The binder covered a face of ribosome-binding factor A from Carboxydothermus hydrogenoformans made up of the end of one helix, the loop that follows it, neighbouring strands and a helix near the C terminus. It was a 125-residue nanobody that reached this surface mainly through its three complementarity-determining loops, CDR1 to CDR3. All structures and binding effects described here were computed, not measured.

Target sequence: MRVLASHKHERTAQAIKEAVAAIISREVKDPRLGFVSVTKVDLARDLSQAKIYISVYGSEEDKKNSFIALNSAKGFIKGELASRVRLRIMPELYFVEDPSIEYGARIMEILEGLKKEAGENESES

Starting binder: QVQLVESGGGVVQTGDSLMLSCTVSGHTFGIRVYGWFRQTPRKQREFVAAINRGSPSTIYGNSVKGRFTVSRDNAKNMVYLRMNSLKPEDTAVYFCAVSEDLSLGLFLPEEYDYWGQGTQVTVSS

Structure prediction before any mutation:
Amino acid sequence: MRVLASHKHERTAQAIKEAVAAIISREVKDPRLGFVSVTKVDLARDLSQAKIYISVYGSEEDKKNSFIALNSAKGFIKGELASRVRLRIMPELYFVEDPSIEYGARIMEILEGLKKEAGENESES
Amino acid sequence: QVQLVESGGGVVQTGDSLMLSCTVSGHTFGIRVYGWFRQTPRKQREFVAAINRGSPSTIYGNSVKGRFTVSRDNAKNMVYLRMNSLKPEDTAVYFCAVSEDLSLGLFLPEEYDYWGQGTQVTVSS
């Protein structure tokens, strides 16, 4: 089974996602940047642009400030991305809100699940 | 290359307040997150709180939300945990930890790069 053109596109989008996530989490040091996660990357087929979907933990103000920080850091992020992912064309980056507040809520669900499992295991022991 | 030392633990009564401190030294430039965890002898380390080093953003575990406050003094490389309305179930060894990464998995101990030795907090009935 040979690799389809859409498979290469998906691998490129995933590589961009992983690199941008690492750059944001380790290298963007703007005081307006809160707790954020890159949830998805939609990469144009011609590589002209990439939509970087961001989930922000916390309030509306945390979200607002985090996007200001990300947009202010766009040039830095593009420069770092170029050194980490081999791309023929560097896409224009657009930071967009993930409509899913569920990622923040899902994190709280995971925390509740871990706490419940620990309590249930202890009472069953 | 980073050392953490907790202090401020002790024996207190139910309803009391206590403030823990963590002094962070060594190569601190890359630190992005300070976290607090606690552990009893037969349980995994439980997430208590985290604070972003570069912004005011915080996260709390559900069992301590509203009672505990995490804060920091970046100039002194110190992080604090103010514990109010203490209960016997808060009895544990409390650890501070640091991460160089803003990952949303920061509720998990394995996401933290350096750890203190822990300080005992005992809450009597």

Residues were numbered sequentially along each chain, without an antibody numbering scheme. Each candidate was made by mutating the running best, initially the starting binder.

## Candidate 1: Arg32 to Val

Binder Arg32, in CDR1, hydrogen-bonded to the backbone of target Ser25, Arg26 and Val28 and lay against Lys29. The Val variant's affinity was estimated to be far lower than that of the running best, and no reliable complex emerged. Arginine can reach the exposed carbonyls at a helix end and donate hydrogen bonds to them, which valine's side chain cannot.

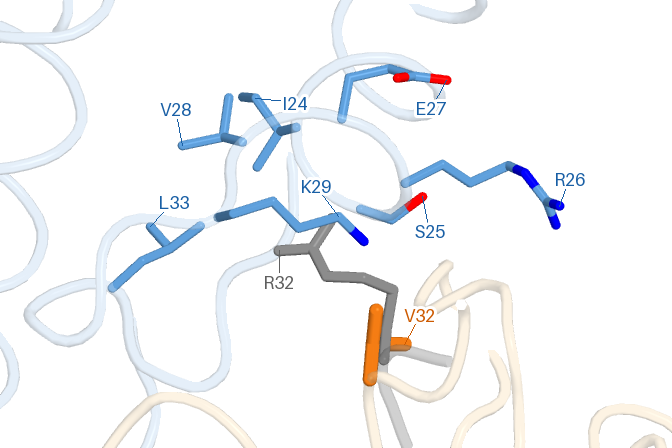
Arg32 to Val near target Ser25, Arg26 and Val28, with the old side chain gray, the new one orange and target residues blue. Here and below, any dashes link polar atoms that lie close in one sampled model; only those that persist from model to model count as bonds in the text.

## Candidate 2: Ile59 to Phe

Ile59, in CDR2, rested on target Phe35 and Tyr57. The prediction for Phe was worse than for the running best. The ring kept only Phe35, the binder shifted, and its Arg32 lost the backbone hydrogen bonds despite new contacts nearby. The bulkier side chain probably fitted the aromatic pair poorly.

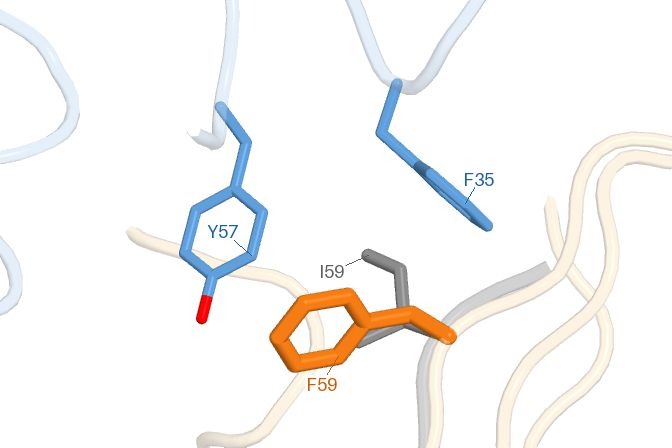
Ile59 to Phe beside target Phe35 and Tyr57, with the old binder superimposed on the new pose.

## Candidate 3: Arg32 to Tyr, Ser57 to Lys, Ile59 to Met

Besides Arg32 and Ile59, this candidate replaced CDR2 Ser57, which touched target Phe35 and hydrogen-bonded to Asp62. Relative to the running best, it was predicted to bind far worse. No dependable pose was found. Losing the arginine may have sufficed, but the mutations were not separated.

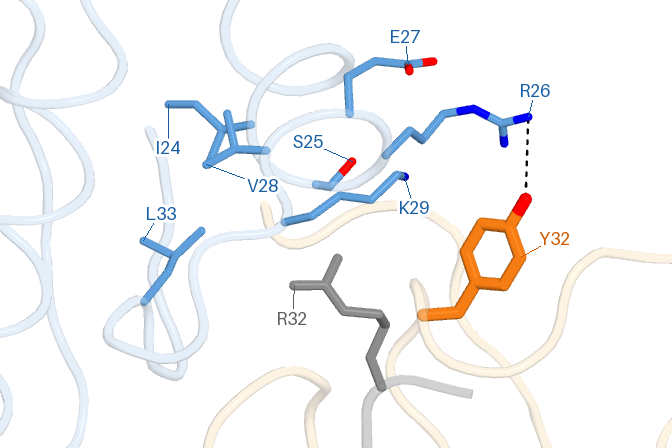
Arg32 to Tyr near target Ser25, Arg26 and Val28.

## Candidate 4: Phe29 to Pro

Phe29, in CDR1, only grazed target Lys29. With Pro, binding was predicted to be essentially unchanged, and the mutation was not kept. Proline made no lasting target contact, suggesting that the ring had contributed little.

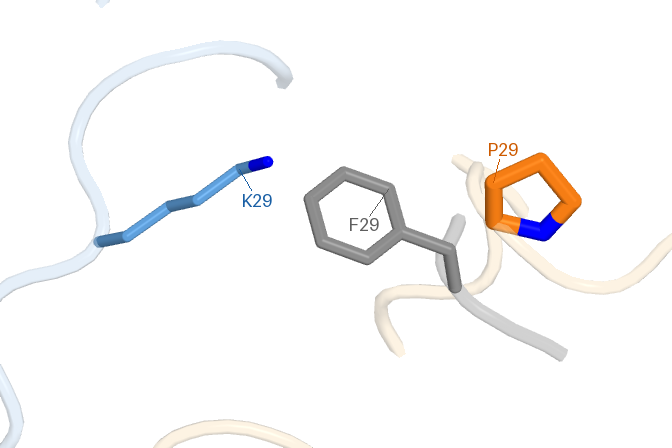
Phe29 to Pro near target Lys29.

## Candidate 5: Gly54 to Asn

Gly54, in CDR2, lightly brushed target Pro31. The mutation was predicted to boost affinity, and this candidate became the running best. Asn54 made only faint contact with target Lys29 and Pro31. Binder Ser55 settled against Pro31, while binder Phe107 left target Leu111. These small changes did not clearly explain the gain.

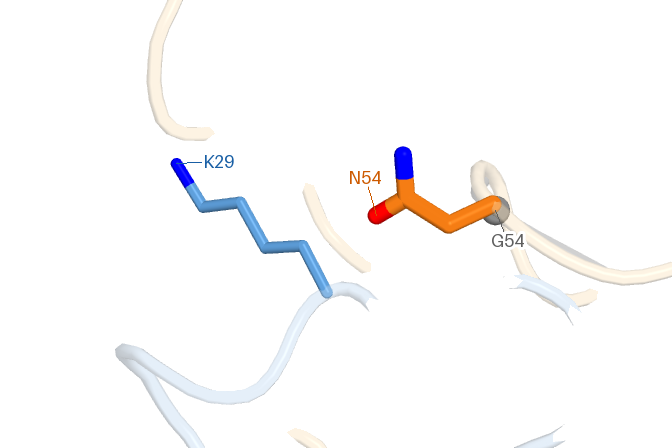
Gly54 to Asn near target Lys29.

## Candidate 6: Val33 to Ser, Ile51 to Leu, Glu100 to Ser

Val33 (CDR1) lay against target Phe35, Ile51 (CDR2) skirted it, and Glu100 (CDR3) grazed target Ser25 and Arg26. The variant's affinity was estimated to be lower than that of the running best. The replacements kept similar contacts, although binder Asp101 no longer rested on Arg26. A polar serine may have suited Phe35 less well than valine, but no mutation was isolated.

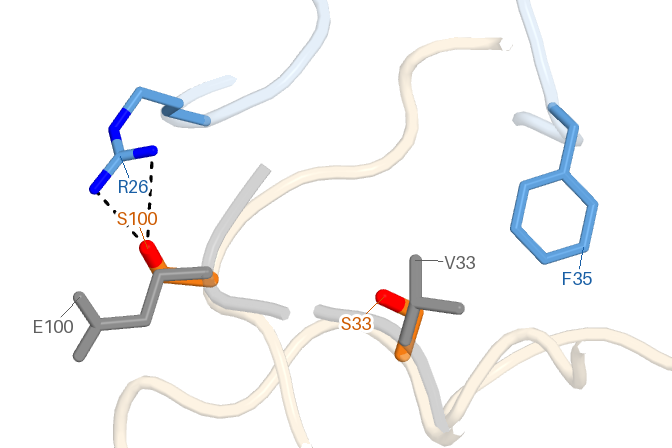
Glu100 to Ser and Val33 to Ser near target Arg26 and Phe35.

## Candidate 7: Ile59 to Pro

Ile59 still spanned target Phe35 and Tyr57. Pro was predicted to be far worse than the running best. It touched both rings, but the binder moved and its Ser57 lost the hydrogen bond to target Asp62. Proline, rigid and lacking a backbone NH, probably distorted this stretch of CDR2.

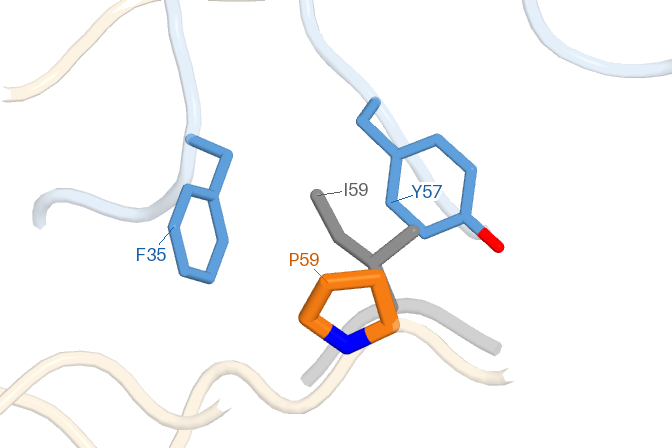
Ile59 to Pro beside target Phe35 and Tyr57.

## Candidate 8: Phe29 to Ser

In the running best, Phe29 had no persistent contact with the target. The Ser variant was expected to bind about equally well and was set aside. Serine just reached target Lys29, again suggesting a peripheral, tolerant position.

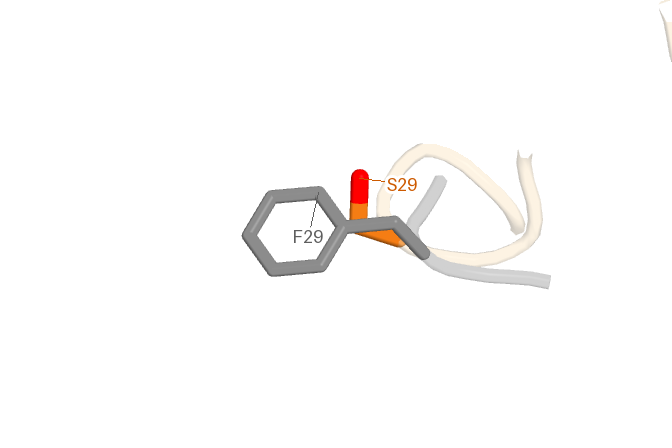
Phe29 to Ser, with no target residue close enough to be drawn.

## Candidate 9: Phe29 to Ser, Leu104 to Thr, Phe107 to Met

Phe29 was replaced along with CDR3 Leu104, which contacted target Ser37, Tyr57 and Ile101, and CDR3 Phe107, which leaned on Tyr57. Predicted binding improved, and all three mutations were carried forward. Thr104 sat against target Val36, Ser37 and Tyr103 and hydrogen-bonded to Ser37 through both backbone and side chain. Met107 only brushed Tyr57, and binder Ser57 lost its bond to target Asp62.

Because Ser29 alone had been neutral, the gain probably arose in CDR3. A small hydroxyl-bearing residue plausibly suited the polar strand, although Thr104 and Met107 were never separated.

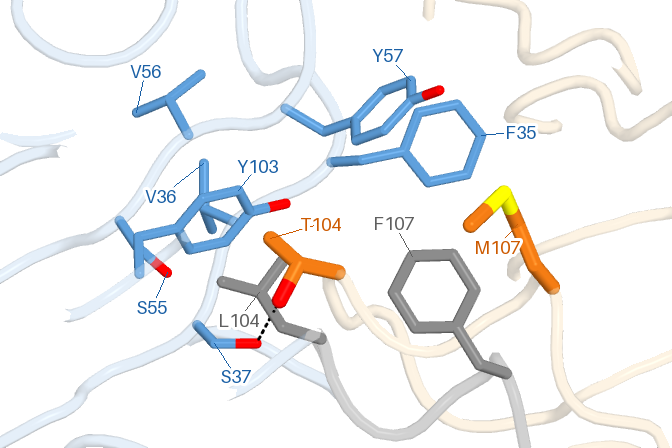
Leu104 to Thr and Phe107 to Met near target Val36, Ser37, Tyr57 and Tyr103.

## Candidate 10: Ser55 to Asn

Binder Ser55, in CDR2, rested on target Pro31 and hydrogen-bonded to the Leu33 backbone. The mutation was predicted to compromise affinity severely. Asn55 bonded to the backbone of both residues but no longer nestled against Pro31, and binder Thr104 lost its side-chain bond to target Ser37. The larger amide may have disturbed a close fit, although the contacts hardly accounted for so large a loss.

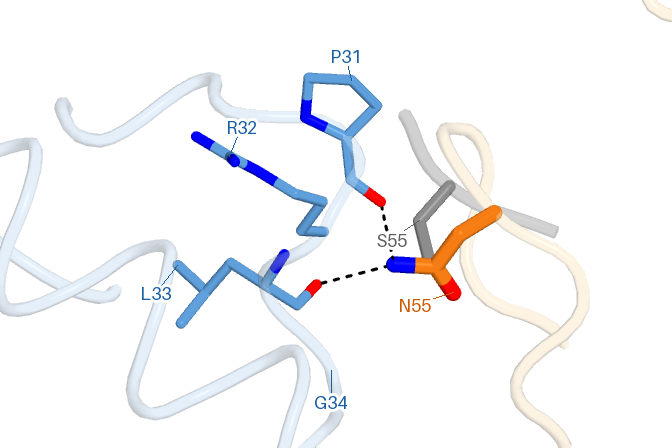
Ser55 to Asn beside target Pro31 and Leu33.

## Candidate 11: Asn54 to Val, Leu102 to Gln, Leu108 to Val

Asn54 now touched target Lys29. In CDR3, Leu102 formed a backbone-to-backbone hydrogen bond with target Ser25 and contacted Leu33, Gly34 and Phe35, while Leu108 touched target Ile110. The variant's affinity was estimated to be far below that of the running best.

Gln102 kept the Ser25 bond and added one to the Gly34 backbone but gave up the nonpolar contacts with Leu33 and Phe35. Val54 touched target Pro31, Val108 lost steady contact, and binder Asn52 lost its bond to Leu33. Reduced hydrophobic burial was one plausible cause among these changes.

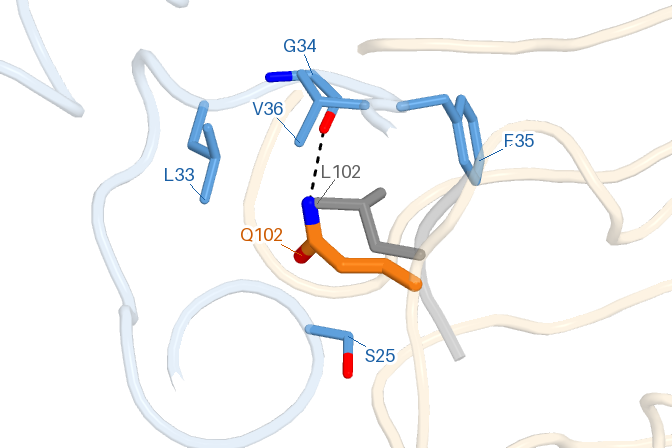
Leu102 to Gln near target Ser25, Leu33, Gly34 and Phe35.

## Candidate 12: Ala50 to Met, Asn52 to Thr, Asp101 to Ile

In CDR2, Ala50 grazed target Phe35, and Asn52 lay against it while bonding to the Leu33 backbone. Asp101, in CDR3, hydrogen-bonded to target Ser25 and formed a salt bridge with Arg26. The prediction was far worse than for the running best, with no credible pose. Crowding by methionine or loss of the asparagine's bond could have contributed, but the cause remained unresolved.

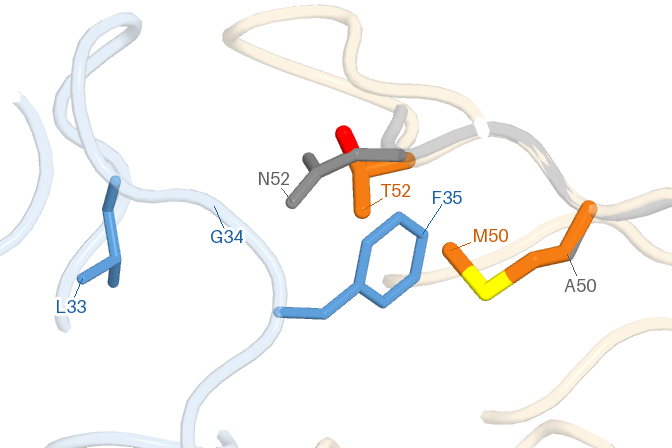
Asn52 to Thr and Ala50 to Met near target Leu33, Gly34 and Phe35, with the variant superimposed on the earlier pose.

## Candidate 13: Ser103 to Ala

Ser103, in CDR3, made only glancing contact with target Phe35, Val36 and Ser37. Relative to the running best, the Ala variant was predicted to bind worse. Alanine brushed target Ser25 and Tyr103 instead, and binder Thr104 no longer pressed against Ser37. The serine may have helped position its neighbour.

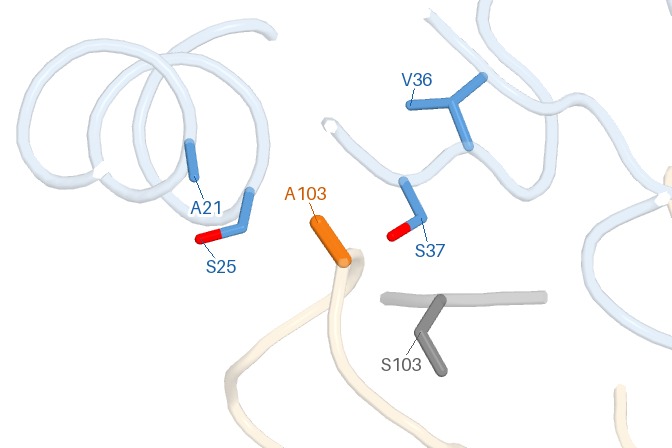
Ser103 to Ala near target Ala21, Ser25, Val36 and Ser37.

## Candidate 14: Ala50 to Gly, Ile51 to Pro, Ile59 to Met

Ala50 and Ile51 lay at the fringe of target Phe35, whereas Ile59 rested on Phe35 and Tyr57. Predicted binding was greatly weakened, and the binder could not be placed reliably. Glycine and proline side by side may have disrupted the strand entering CDR2, though Met59 could also have contributed.

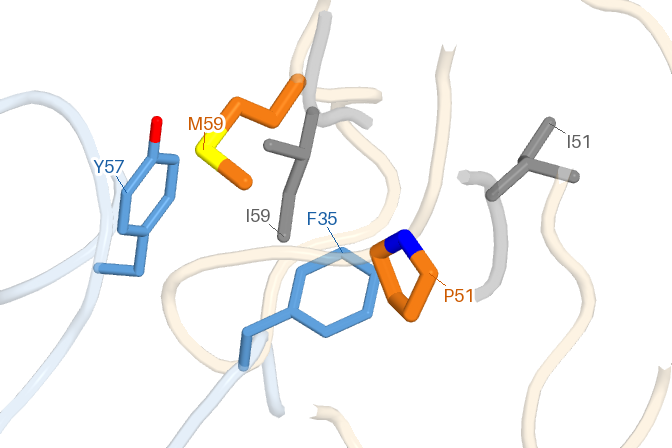
Ile59 to Met and Ile51 to Pro near target Phe35 and Tyr57, with the variant superimposed on the earlier pose.

## Candidate 15: Ile51 to Asp, Leu102 to Phe, Ser103 to Ala

Ile51 and Ser103 touched the target only lightly, while Leu102 lay between target Ser25, Leu33 and Phe35. Together the mutations were predicted to compromise affinity. The binder shifted, Phe102 contacted target Ser25, Phe35 and Val36 without the backbone bond to Ser25, and Ala103 met target Ala21. Binder Asn52 lost its bond to target Leu33, and binder Thr104 loosened its hold on Ser37. Ala103 had been unfavorable alone, so the roles of Phe102 and Asp51 remained uncertain.

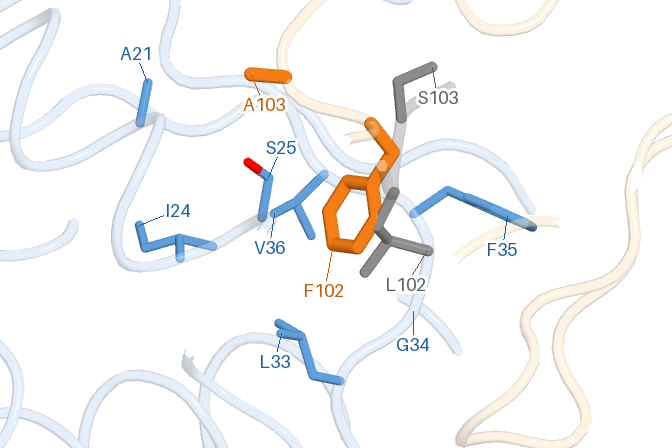
Leu102 to Phe and Ser103 to Ala near target Ala21, Ser25, Phe35 and Val36.

## Candidate 16: Asp101 to Phe

Asp101 hydrogen-bonded to target Ser25 and paired with the charge of Arg26. The Phe variant's affinity was estimated to be higher, and it became the running best. The ring lay against both residues. Binder Thr104 gained contact with target Ser55 and binder Leu108 with target Ile107, while binder Leu102 left Phe35. An exposed salt bridge is often worth little in water, and covering the arginine with a flat ring probably offered more.

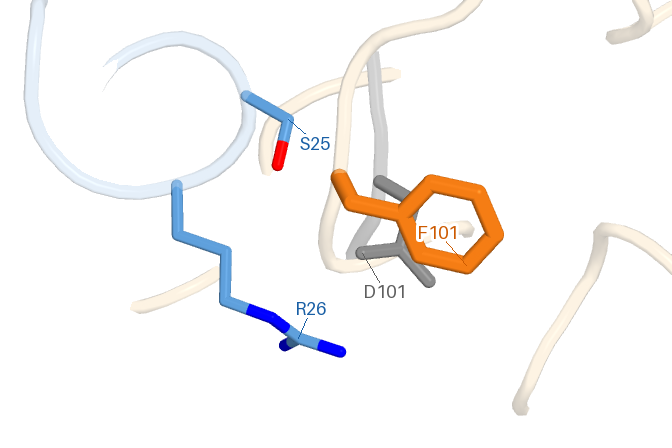
Asp101 to Phe beside target Ser25 and Arg26.

## Candidate 17: Arg32 to Leu

Binder Arg32 still bonded to the backbone of target Ser25, Arg26 and Val28 and touched Arg26 and Lys29. Leu was predicted to be far worse than the running best. It retained only the contact with Arg26, and a new backbone bond from binder Glu100 to that residue evidently did not compensate. As with valine, the missing hydrogen-bond donors were the likely cause.

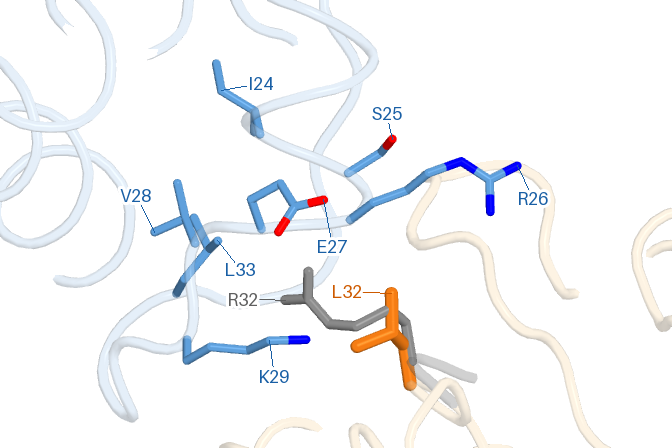
Arg32 to Leu near target Ser25, Arg26, Val28 and Lys29.

## Candidate 18: Phe101 to Tyr

Phe101 covered target Ser25 and Arg26. Relative to the running best, the Tyr variant was expected to bind about the same, and Phe was retained. Tyrosine made the same contacts, suggesting that the ring mattered and the hydroxyl added little.

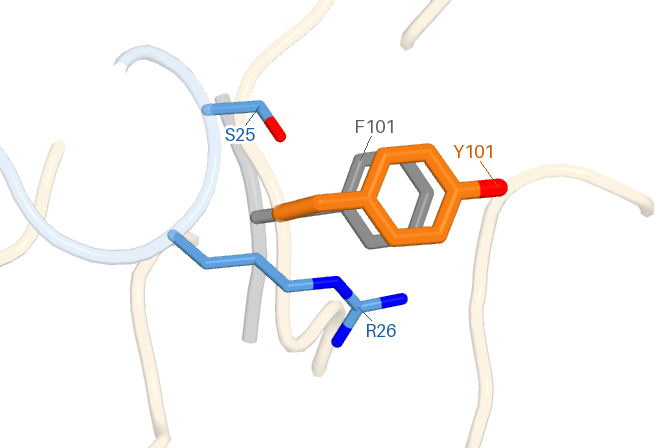
Phe101 to Tyr beside target Ser25 and Arg26.

## Final design and the target's preferences

Candidate 16 was the overall best, with a confidently modelled interface and far better predicted binding than the starting binder. It carried Phe29 to Ser, Gly54 to Asn, Asp101 to Phe, Leu104 to Thr and Phe107 to Met.

Final binder: QVQLVESGGGVVQTGDSLMLSCTVSGHTSGIRVYGWFRQTPRKQREFVAAINRNSPSTIYGNSVKGRFTVSRDNAKNMVYLRMNSLKPEDTAVYFCAVSEFLSTGLMLPEEYDYWGQGTQVTVSS

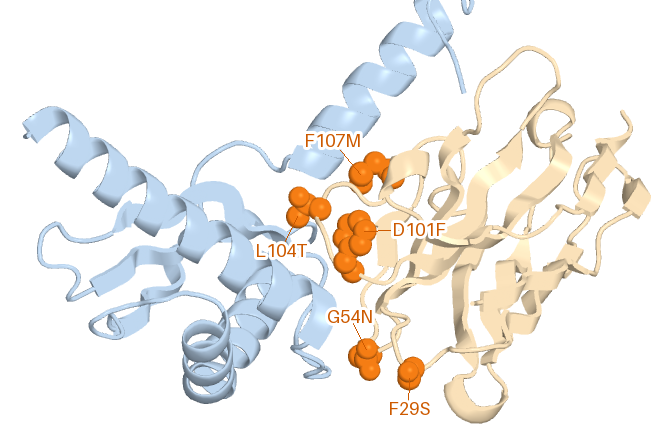
The final complex, with the target pale blue, the binder pale orange and side chains that differ from the start as orange spheres.

At the target's helix end, the predictions favored arginine at binder position 32 to engage the backbone, and an aromatic ring at 101 over Ser25 and Arg26. Along the loop, they favored a small serine at binder position 55 and asparagine over glycine at 54. Isoleucine at binder position 59 best suited target Phe35 and Tyr57. Binder Val33, Asn52 and Leu102 also lined this region, but were changed only in combinations.

Beside target Ser37, the predictions favored binder Ser103 and Thr104, the latter introduced together with Met107. In the final model, that methionine lay on the target's C-terminal helix at Gly104, Ile107 and Met108, where the binder's untested framework residues Phe47 and Glu46 met Met108 and Lys115, respectively.

Binder position 29 was tolerant. The predictions argued against aliphatic replacements for Arg32, phenylalanine or proline at 59, asparagine at 55 and alanine at 103.